# Designing an antibody Fv against a PilZ domain

The target was a PilZ domain-containing protein from Rhizobiaceae.

Target sequence (residues written without a prefix): MEQPDRRRQPRLRALKAGRAILPGGHSTFDCMIRNLSPLGAKVSFESTADIPPQFRLRLEDGTTHDCAVKWRSPREIGVEFLDALAS

Starting Fv (heavy chain H: and light chain L:, each numbered sequentially): VH: QVQLVQSGAEVKKPGSSVKVSCKASGGSLKYLTISWVRQAPGQGLEWMGRITFPFGTTNYAQKFQGRVTITADKSTSTAYMELSSLRSEDTAVYYCARHDYGKSGFISPLGYWGQGTLVTVSS VL: DIQMTQSPSSVSASVGDRVTITCRASQGINNFLAWYQQTPGKAPKLLIYAASSLQSGVPSRFSGSGSGTDFTLTISSLQPEDFATYYCQQSHIVPYTFGPGTKVDIK

Modelled complex:
């Protein structure tokens, strides 16, 4: 079966489901990951009001990233991956 | 009131190590992120590295990779910077500074600075 | 690493003058740019974050502009306490490099 339009668009626009896990591990928030790169991502939430400045992002494939918020809007957060290696 | 208090001045011999402390108090301490910045006499500011307290995650400038170790003690809200294999060009004032993760949606300004710690490396 | 440059390296100015300092990044940093003031013997003080946002408690004579690679700090009417060295810093990509500084001296 042919892949949907992913082959005709940059993979930077793919949406992936994820979960933000707050420090301490007791609170989690569902999210959608956009613009995923080795150094960061844009992450969509129902609301960003309760998302702390640092959290762990878990992807559907089980990978995790320690994240720091670089910018925030009501429904989106841009993160840097603290555990990413430069270049 | 937000405050960063650093350990006192040190005089060191070449080849030795120094460990500088930085205790944070005031404001929210839950998501502390501390950078270390140095300034040699008459020179500009040089970013050395950063630690996040929630995860203990560190990043170092390549120039200092292998010689600098930044650690944190969450229970005392204290960061430490250890610089090894000291040489005369490491003579500088070493600052700790706190990143301000405001709700405005922007991070990484160094909004609060310690008083600085003079480290002198001489034979 | 992102190199940061500043121009001029120094400027002589009088109280009341308008002073403009520029900062250039070697690659795009969006608006992740801060400006600091440092007087001799003291720690740096944050003036501007996110390229143009004024830090709480900083006088309105300070302003910042720019995005991408080119940024400007402006002091609209220089005051005696403004004679200092000014540094830009990018926070887009680790290491969070500083510019070399611009010294503002009494003419």

The structures and binding effects here all came from a prediction model, so they are presumably reasonable guesses, but none was measured.

## 1. H:T57D/H:Y101S/L:S91T

We begin with mutations in three loops. H:T57, in CDR-H2, hydrogen-bonded to D66 and rested on L82. H:Y101, in CDR-H3, lay against P53, and the backbone of L:S91, in CDR-L3, hydrogen-bonded to K70.

This mutant was predicted to impair binding severely, and the model could not place it reliably. An aspartate beside D66 may have been repelled, though losing the ring on P53 could also have mattered.

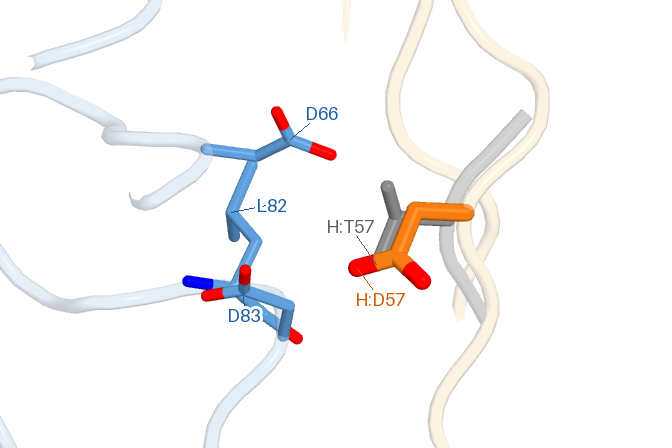
H:T57D overlaid on the starting pose near D66, L82 and D83, with the old side chain gray, the new one orange and the target blue. These views use one predicted model apiece and draw its polar contacts as dashes; the text follows the consensus of the predictions, so the two can differ.

## 2. H:T57L/H:G105N/L:Y96W

Here H:T57, the neighbor of D66 and L82, became leucine. H:G105 shared a backbone hydrogen bond with R72, and L:Y96 hydrogen-bonded to E80.

Together, the mutations were predicted to impair binding. Leucine touched D66 and L82, and asparagine kept the backbone bond. But tryptophan, lacking tyrosine's hydroxyl, let go of E80, and H:I107 lost its hold on K70. Those losses plausibly contributed.

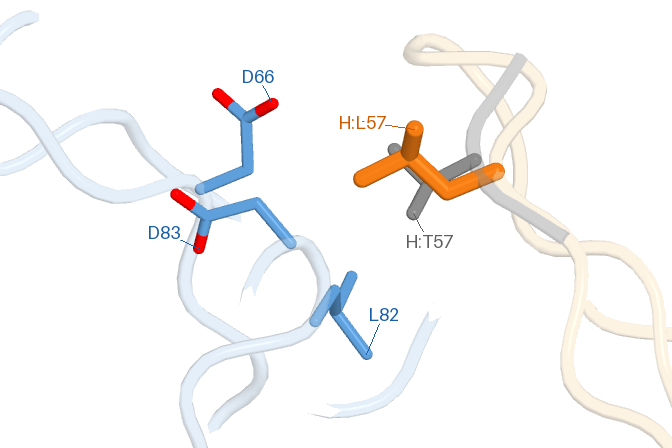
H:T57L beside D66, L82 and D83.

## 3. H:Y31K/H:L32F/L:F32Y

Now look at CDR-H1. H:Y31 nestled against P23, P52 and P53, with a backbone hydrogen bond to Q54, which H:L32 only grazed. In CDR-L1, L:F32 leaned on K70.

The prediction was badly impaired binding, with no trustworthy pose. Aromatic rings stack well on prolines, so lysine may have been a poor substitute, although the three mutations could not be separated.

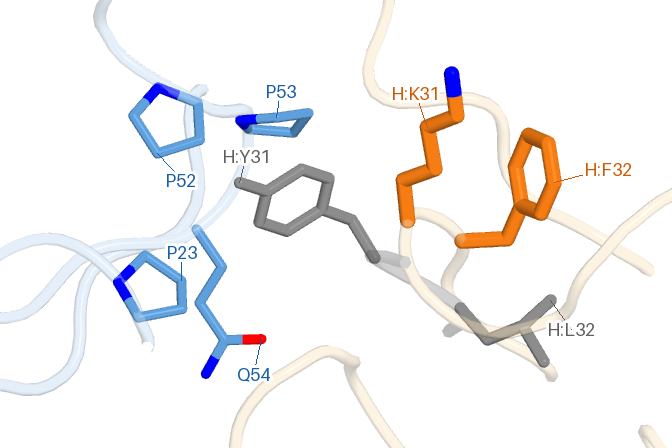
H:Y31K and H:L32F with P23, P52, P53 and Q54.

## 4. H:F106W

What about a bigger ring on H:F106, the CDR-H3 residue that packed against W71?

Predicted binding was essentially unchanged, and the starting Fv remained the working design. Tryptophan still met W71, while H:I107 stopped packing on K70. The site apparently had room for extra bulk without rewarding it.

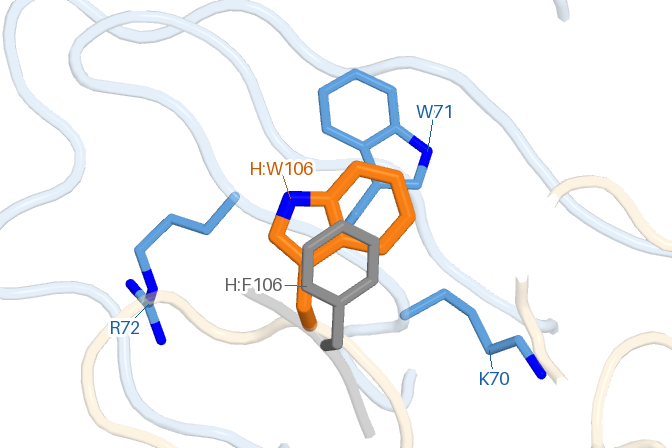
H:F106W near K70, W71 and R72.

## 5. H:Y31N/H:T52Y/L:S91Y

This mutant exchanged H:Y31, on the prolines, for asparagine. It also put tyrosines at H:T52, which sat against Q54 and L82, and at L:S91, the backbone partner of K70.

It was predicted to impair binding sharply, and no dependable complex emerged. Removing the ring from the prolines was one possible cause, and crowding two small positions was another.

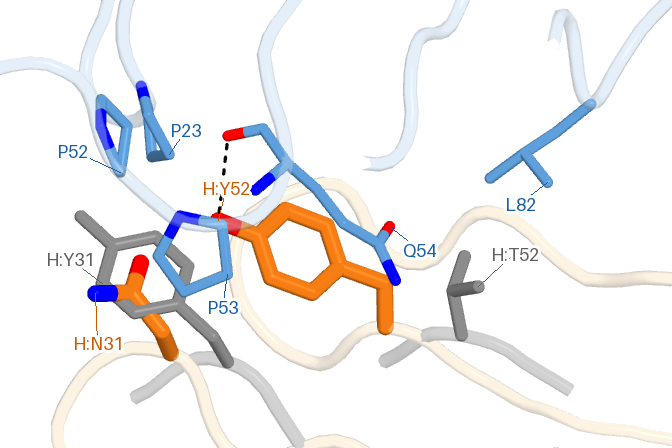
H:Y31N and H:T52Y among P23, P52, P53, Q54 and L82.

## 6. L:S91T

Next came one mutation from the first mutant on its own, at the serine whose backbone bonded to K70.

It left predicted binding about the same and was not kept. Threonine preserved the bond, as a main-chain contact allows. That pointed to H:T57D, H:Y101S or the combination as the first mutant's problem.

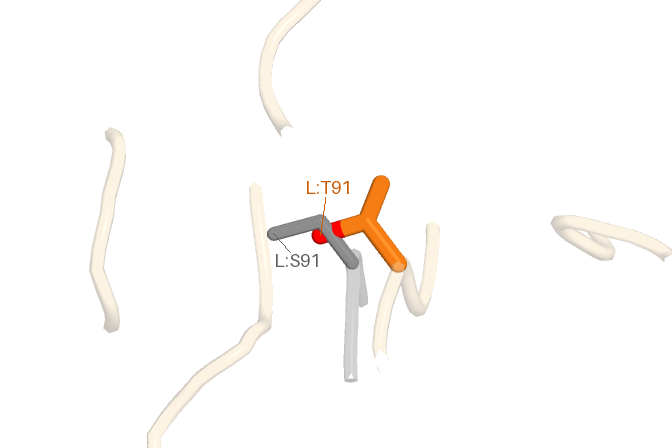
L:S91T, with no target residue close enough to draw.

## 7. H:Y31L/H:S104W/H:G105L

Leucine now replaced H:Y31 on the prolines. In CDR-H3, H:S104 brushed R72, and H:G105 bonded to its backbone.

The set was predicted to impair binding heavily, leaving the pose uncertain. Three mutants lacking H:Y31 had now fared this way, suggesting that its ring mattered, though each carried other mutations, here two bulky ones in CDR-H3.

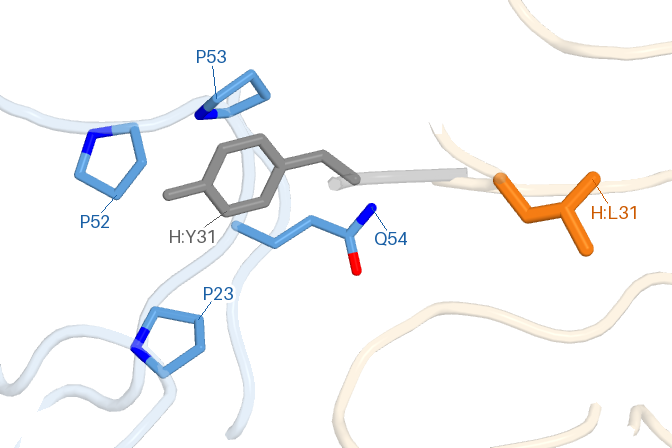
H:Y31L superimposed on the starting pose, by P23, P52, P53 and Q54.

## 8. H:F106Y/H:I107Y/L:N30R

H:F106 rested on W71. H:I107 packed against V69 and K70 and paired with the K70 backbone. L:N30, in CDR-L1, had no stable partner on the target.

This combination was predicted to improve binding and became the working design. H:Y106 stayed on W71, and H:Y107 kept both K70 contacts but left V69. L:R30 found no lasting partner, and L:H92 lost a backbone bond to K70. Tyrosine may suit the long lysine side chain, but these contacts did not explain the gain.

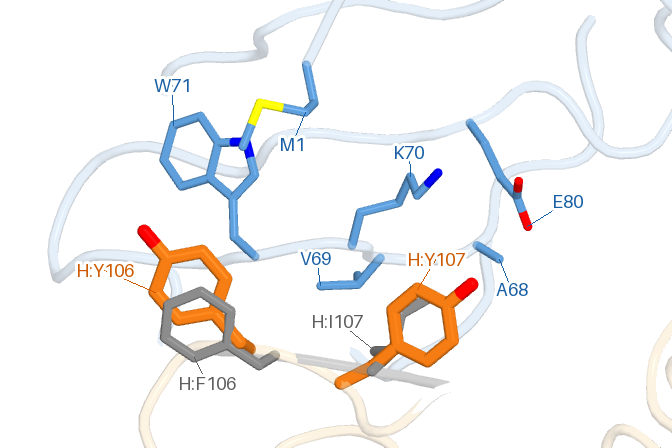
H:I107Y and H:F106Y around V69, K70, W71 and E80.

## 9. H:T52R/L:F32L/L:V94I

In the new working design, H:T52 touched L82, L:F32 lay on K70, and L:V94, in CDR-L3, made no consistent contact.

Binding was predicted to be greatly impaired. Arginine reached Q54 and L82, but nearby H:F55 came away from Q54 and D66. Leucine only skimmed K70, as isoleucine did E80. The long arginine may have displaced its neighbor while K70 lost an aromatic cover.

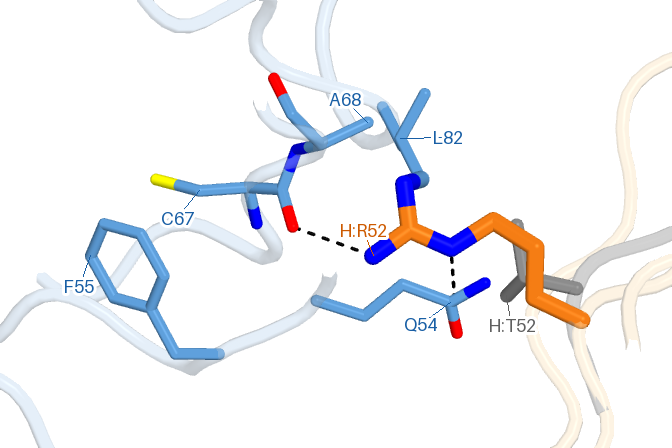
H:T52R with Q54, F55, C67, A68 and L82.

## 10. L:G28I

This mutation added a branched side chain at L:G28, a CDR-L1 glycine with no regular target contact.

The model predicted no real change in binding, so the working design stood. Isoleucine found no partner either, presumably because it lay too far away.

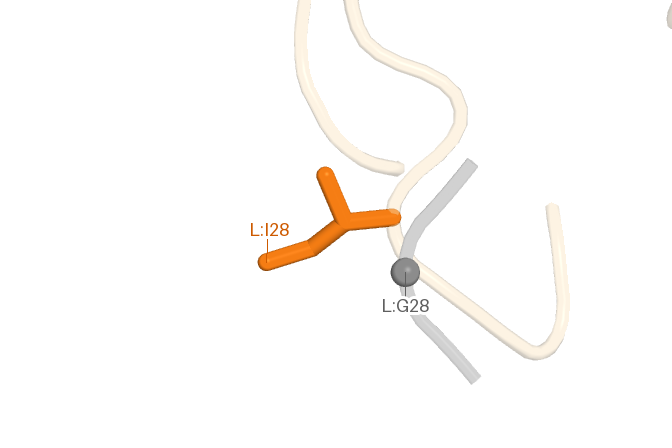
L:G28I, with no target residue within drawing range.

## 11. H:P54V

Back in CDR-H2, H:P54 sat against P23 and Q54.

Valine alone was predicted to improve binding, and it joined the working design. It touched P23, and next door H:F55 gained contact with L82. Releasing proline's backbone constraint perhaps let the loop settle while keeping a compact, nonpolar side chain.

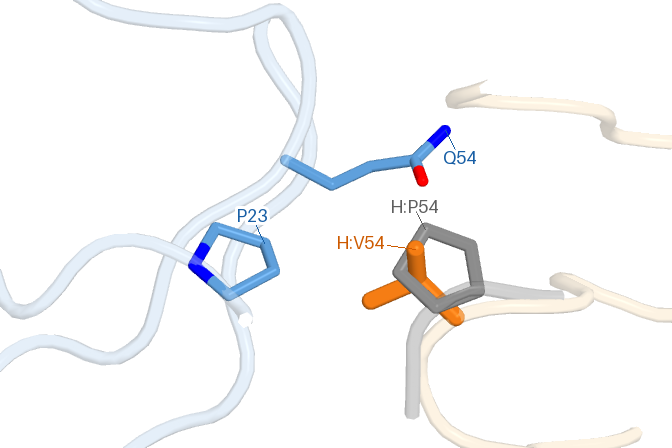
H:P54V next to P23 and Q54.

## 12. H:G105Y/H:Y106S/L:H92Y

Here a ring effectively moved one place along CDR-H3. H:G105 had its backbone bond to R72, and H:Y106 packed on W71. In CDR-L3, L:H92 touched K70 only lightly.

Predicted binding held roughly level, and nothing was carried forward. H:Y105 packed against R72 in place of the bond, H:S106 grazed K70 and W71, and L:Y92 remained marginal. One ring's new contact may have offset the other's loss.

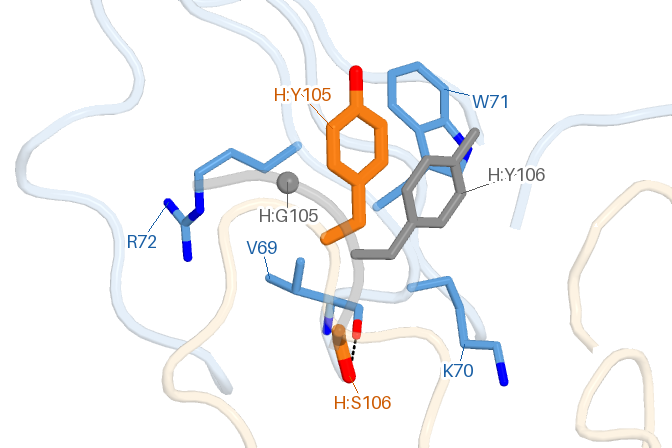
H:G105Y and H:Y106S alongside V69, K70, W71 and R72.

## 13. H:T57V/L:H92E/L:V94I

By now H:T57 packed on L82 without its earlier bond to D66. L:H92 had only a glancing contact with K70, and L:V94 with L85.

The trio was predicted to improve binding, giving a new working design. H:V57 stayed on L82, L:I94 packed against L85, and L:E92 made a backbone hydrogen bond to K70. H:N59 also bonded to the L82 backbone, and framework residue H:Y60 met S87.

Nonpolar side chains probably suited the two helical leucines. Glutamate might also complement K70's charge, though no salt bridge appeared. No mutation could be credited individually.

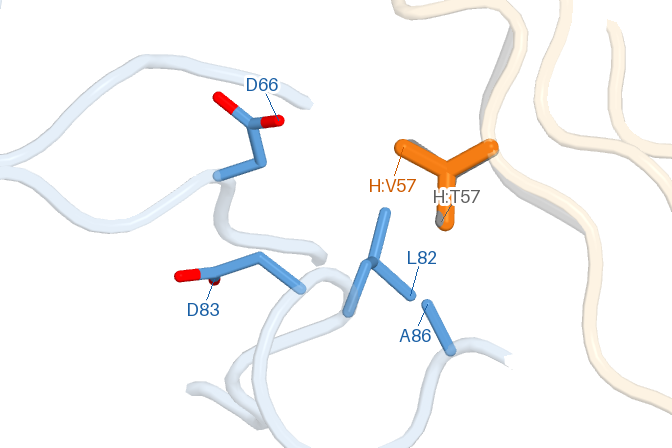
H:T57V near D66, L82, D83 and A86.

## 14. H:F55S/H:T58N/H:Y107W

H:F55 spread across the target's Q54, F55, D66 and L82. H:T58 brushed A86 and S87, and H:Y107 held K70 through packing and a backbone bond.

These mutations were predicted to impair binding substantially. Tryptophan kept both K70 contacts, but serine retained only D66, and asparagine had no steady partner. H:V54 lost a contact with Q54, and H:Q65 a bond to S87. Losing the broad phenyl ring seemed the likeliest cause.

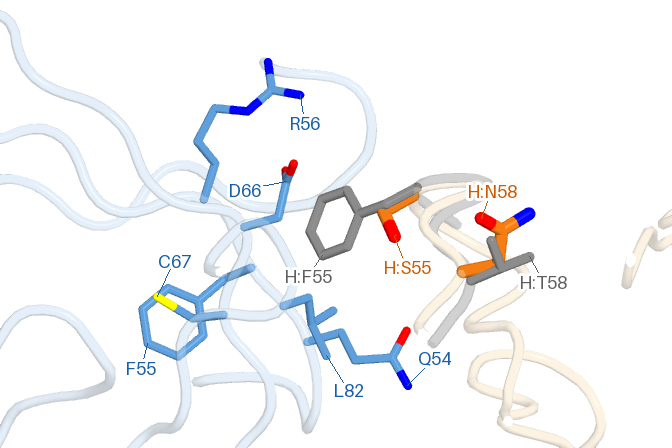
H:F55S and H:T58N with the target's Q54, F55, R56, D66 and L82.

## 15. H:T52N/H:Y106F/L:F32Y

These looked like modest swaps. H:T52 packed on Q54 and L82, H:Y106 on W71, and L:F32 on K70 and W71.

The mutant was predicted to impair binding markedly. New hydrogen bonds did form, from H:N52 to Q54 and from L:Y32 to W71, and H:Y107 reached W71. But H:F106 barely met the target, and bonds from H:N59 to L82, H:Q65 to S87 and L:E92 to K70 disappeared. The local gains may have cost the wider fit.

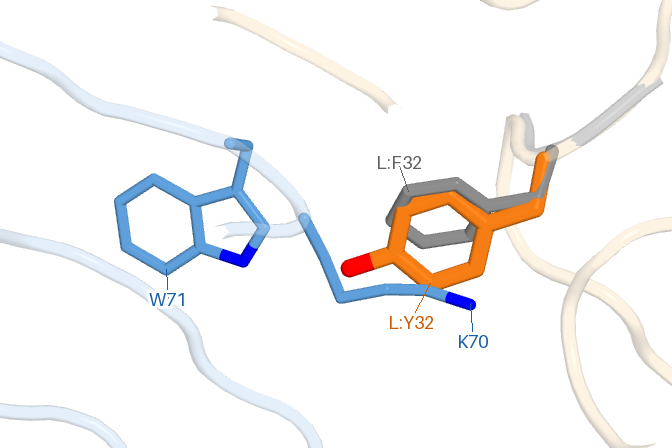
L:F32Y beside K70 and W71.

## 16. H:Y101N/H:Y107K/L:Y96K

Three tyrosines went at once: H:Y101 on P53, H:Y107 against K70 and its backbone, and L:Y96, hydrogen-bonded to E80.

Predicted binding was strongly impaired. Asparagine still touched P53, and L:K96 even formed a salt bridge with E80. However, H:K107 lost the backbone bond and only grazed K70 and W71, while L:S91 also released K70. Placing lysine beside lysine may have unsettled this patch.

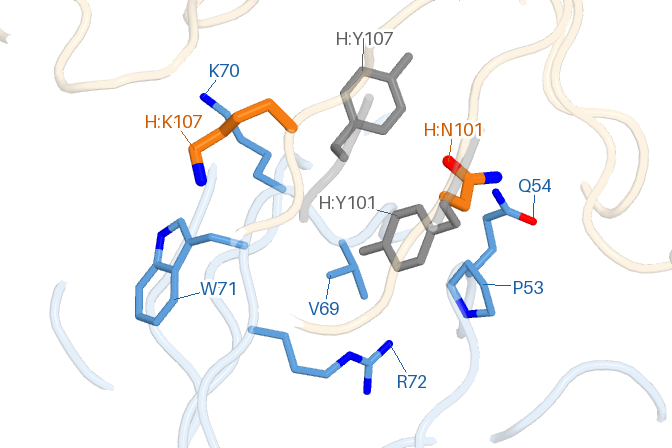
H:Y101N and H:Y107K with P53, Q54, K70, W71 and R72.

## 17. H:F55K

This mutant changed only H:F55, the ring spanning the target's Q54, F55, D66 and L82.

That was predicted to impair binding drastically, and no credible pose remained. Lysine might have paired with D66, but this surface apparently needed a broad nonpolar face, consistent with the serine mutant.

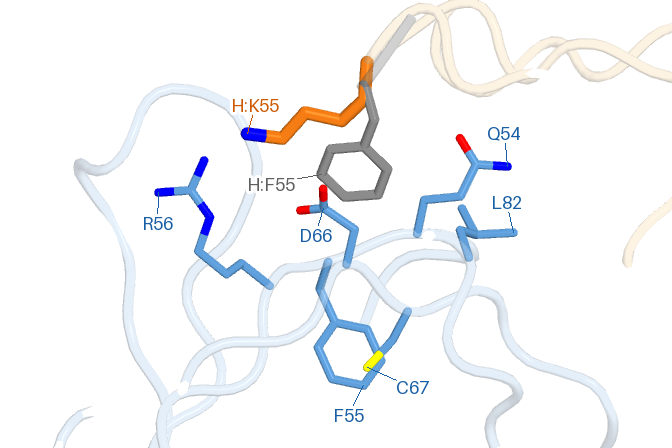
H:F55K near the target's Q54, F55, R56, D66 and L82.

## What the predictions favor

The best design was mutant 13, carrying H:P54V/H:T57V/H:F106Y/H:I107Y/L:N30R/L:H92E/L:V94I. It was predicted to improve binding greatly over the start, with a confidently modelled interface.

Final sequence: VH: QVQLVQSGAEVKKPGSSVKVSCKASGGSLKYLTISWVRQAPGQGLEWMGRITFVFGVTNYAQKFQGRVTITADKSTSTAYMELSSLRSEDTAVYYCARHDYGKSGYYSPLGYWGQGTLVTVSS VL: DIQMTQSPSSVSASVGDRVTITCRASQGIRNFLAWYQQTPGKAPKLLIYAASSLQSGVPSRFSGSGSGTDFTLTISSLQPEDFATYYCQQSEIIPYTFGPGTKVDIK

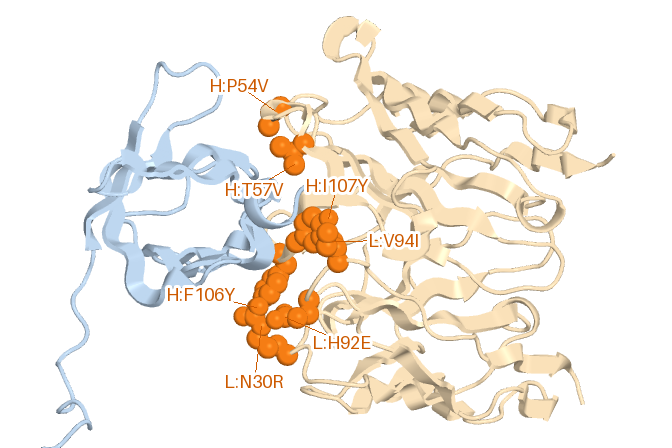
The whole final complex, with the target pale blue, the binder pale orange and the side chains that differ from the start as orange spheres.

So what did this target want? The predictions favored aromatic rings at H:F55, across Q54, F55, D66 and L82, and, less directly, at H:Y31, on the prolines. Compact side chains suited the rest of CDR-H2: valine at H:54 had its own evidence, while H:T52 and H:V57 lay on L82. Nearby, L:I94 covered L85.

Around K70 and W71, the favored arrangement combined the rings of H:Y107 and L:F32 with backbone bonds to K70 from H:Y107, L:S91 and L:E92. H:106 seemed more tolerant of change. Polar partners completed the interface: H:T33 for Q54, H:R50 and L:Y96 for E80, H:N59 for the L82 and L85 backbone, and H:Y60 and H:Q65 for S87.

The clearest thing to avoid was lysine at H:55. On evidence from combined mutations, the predictions also discouraged replacing H:Y31, enlarging H:T52, and placing like charges beside D66 or K70. An added hydrogen bond or salt bridge did not improve predicted binding when several existing contacts were lost with it.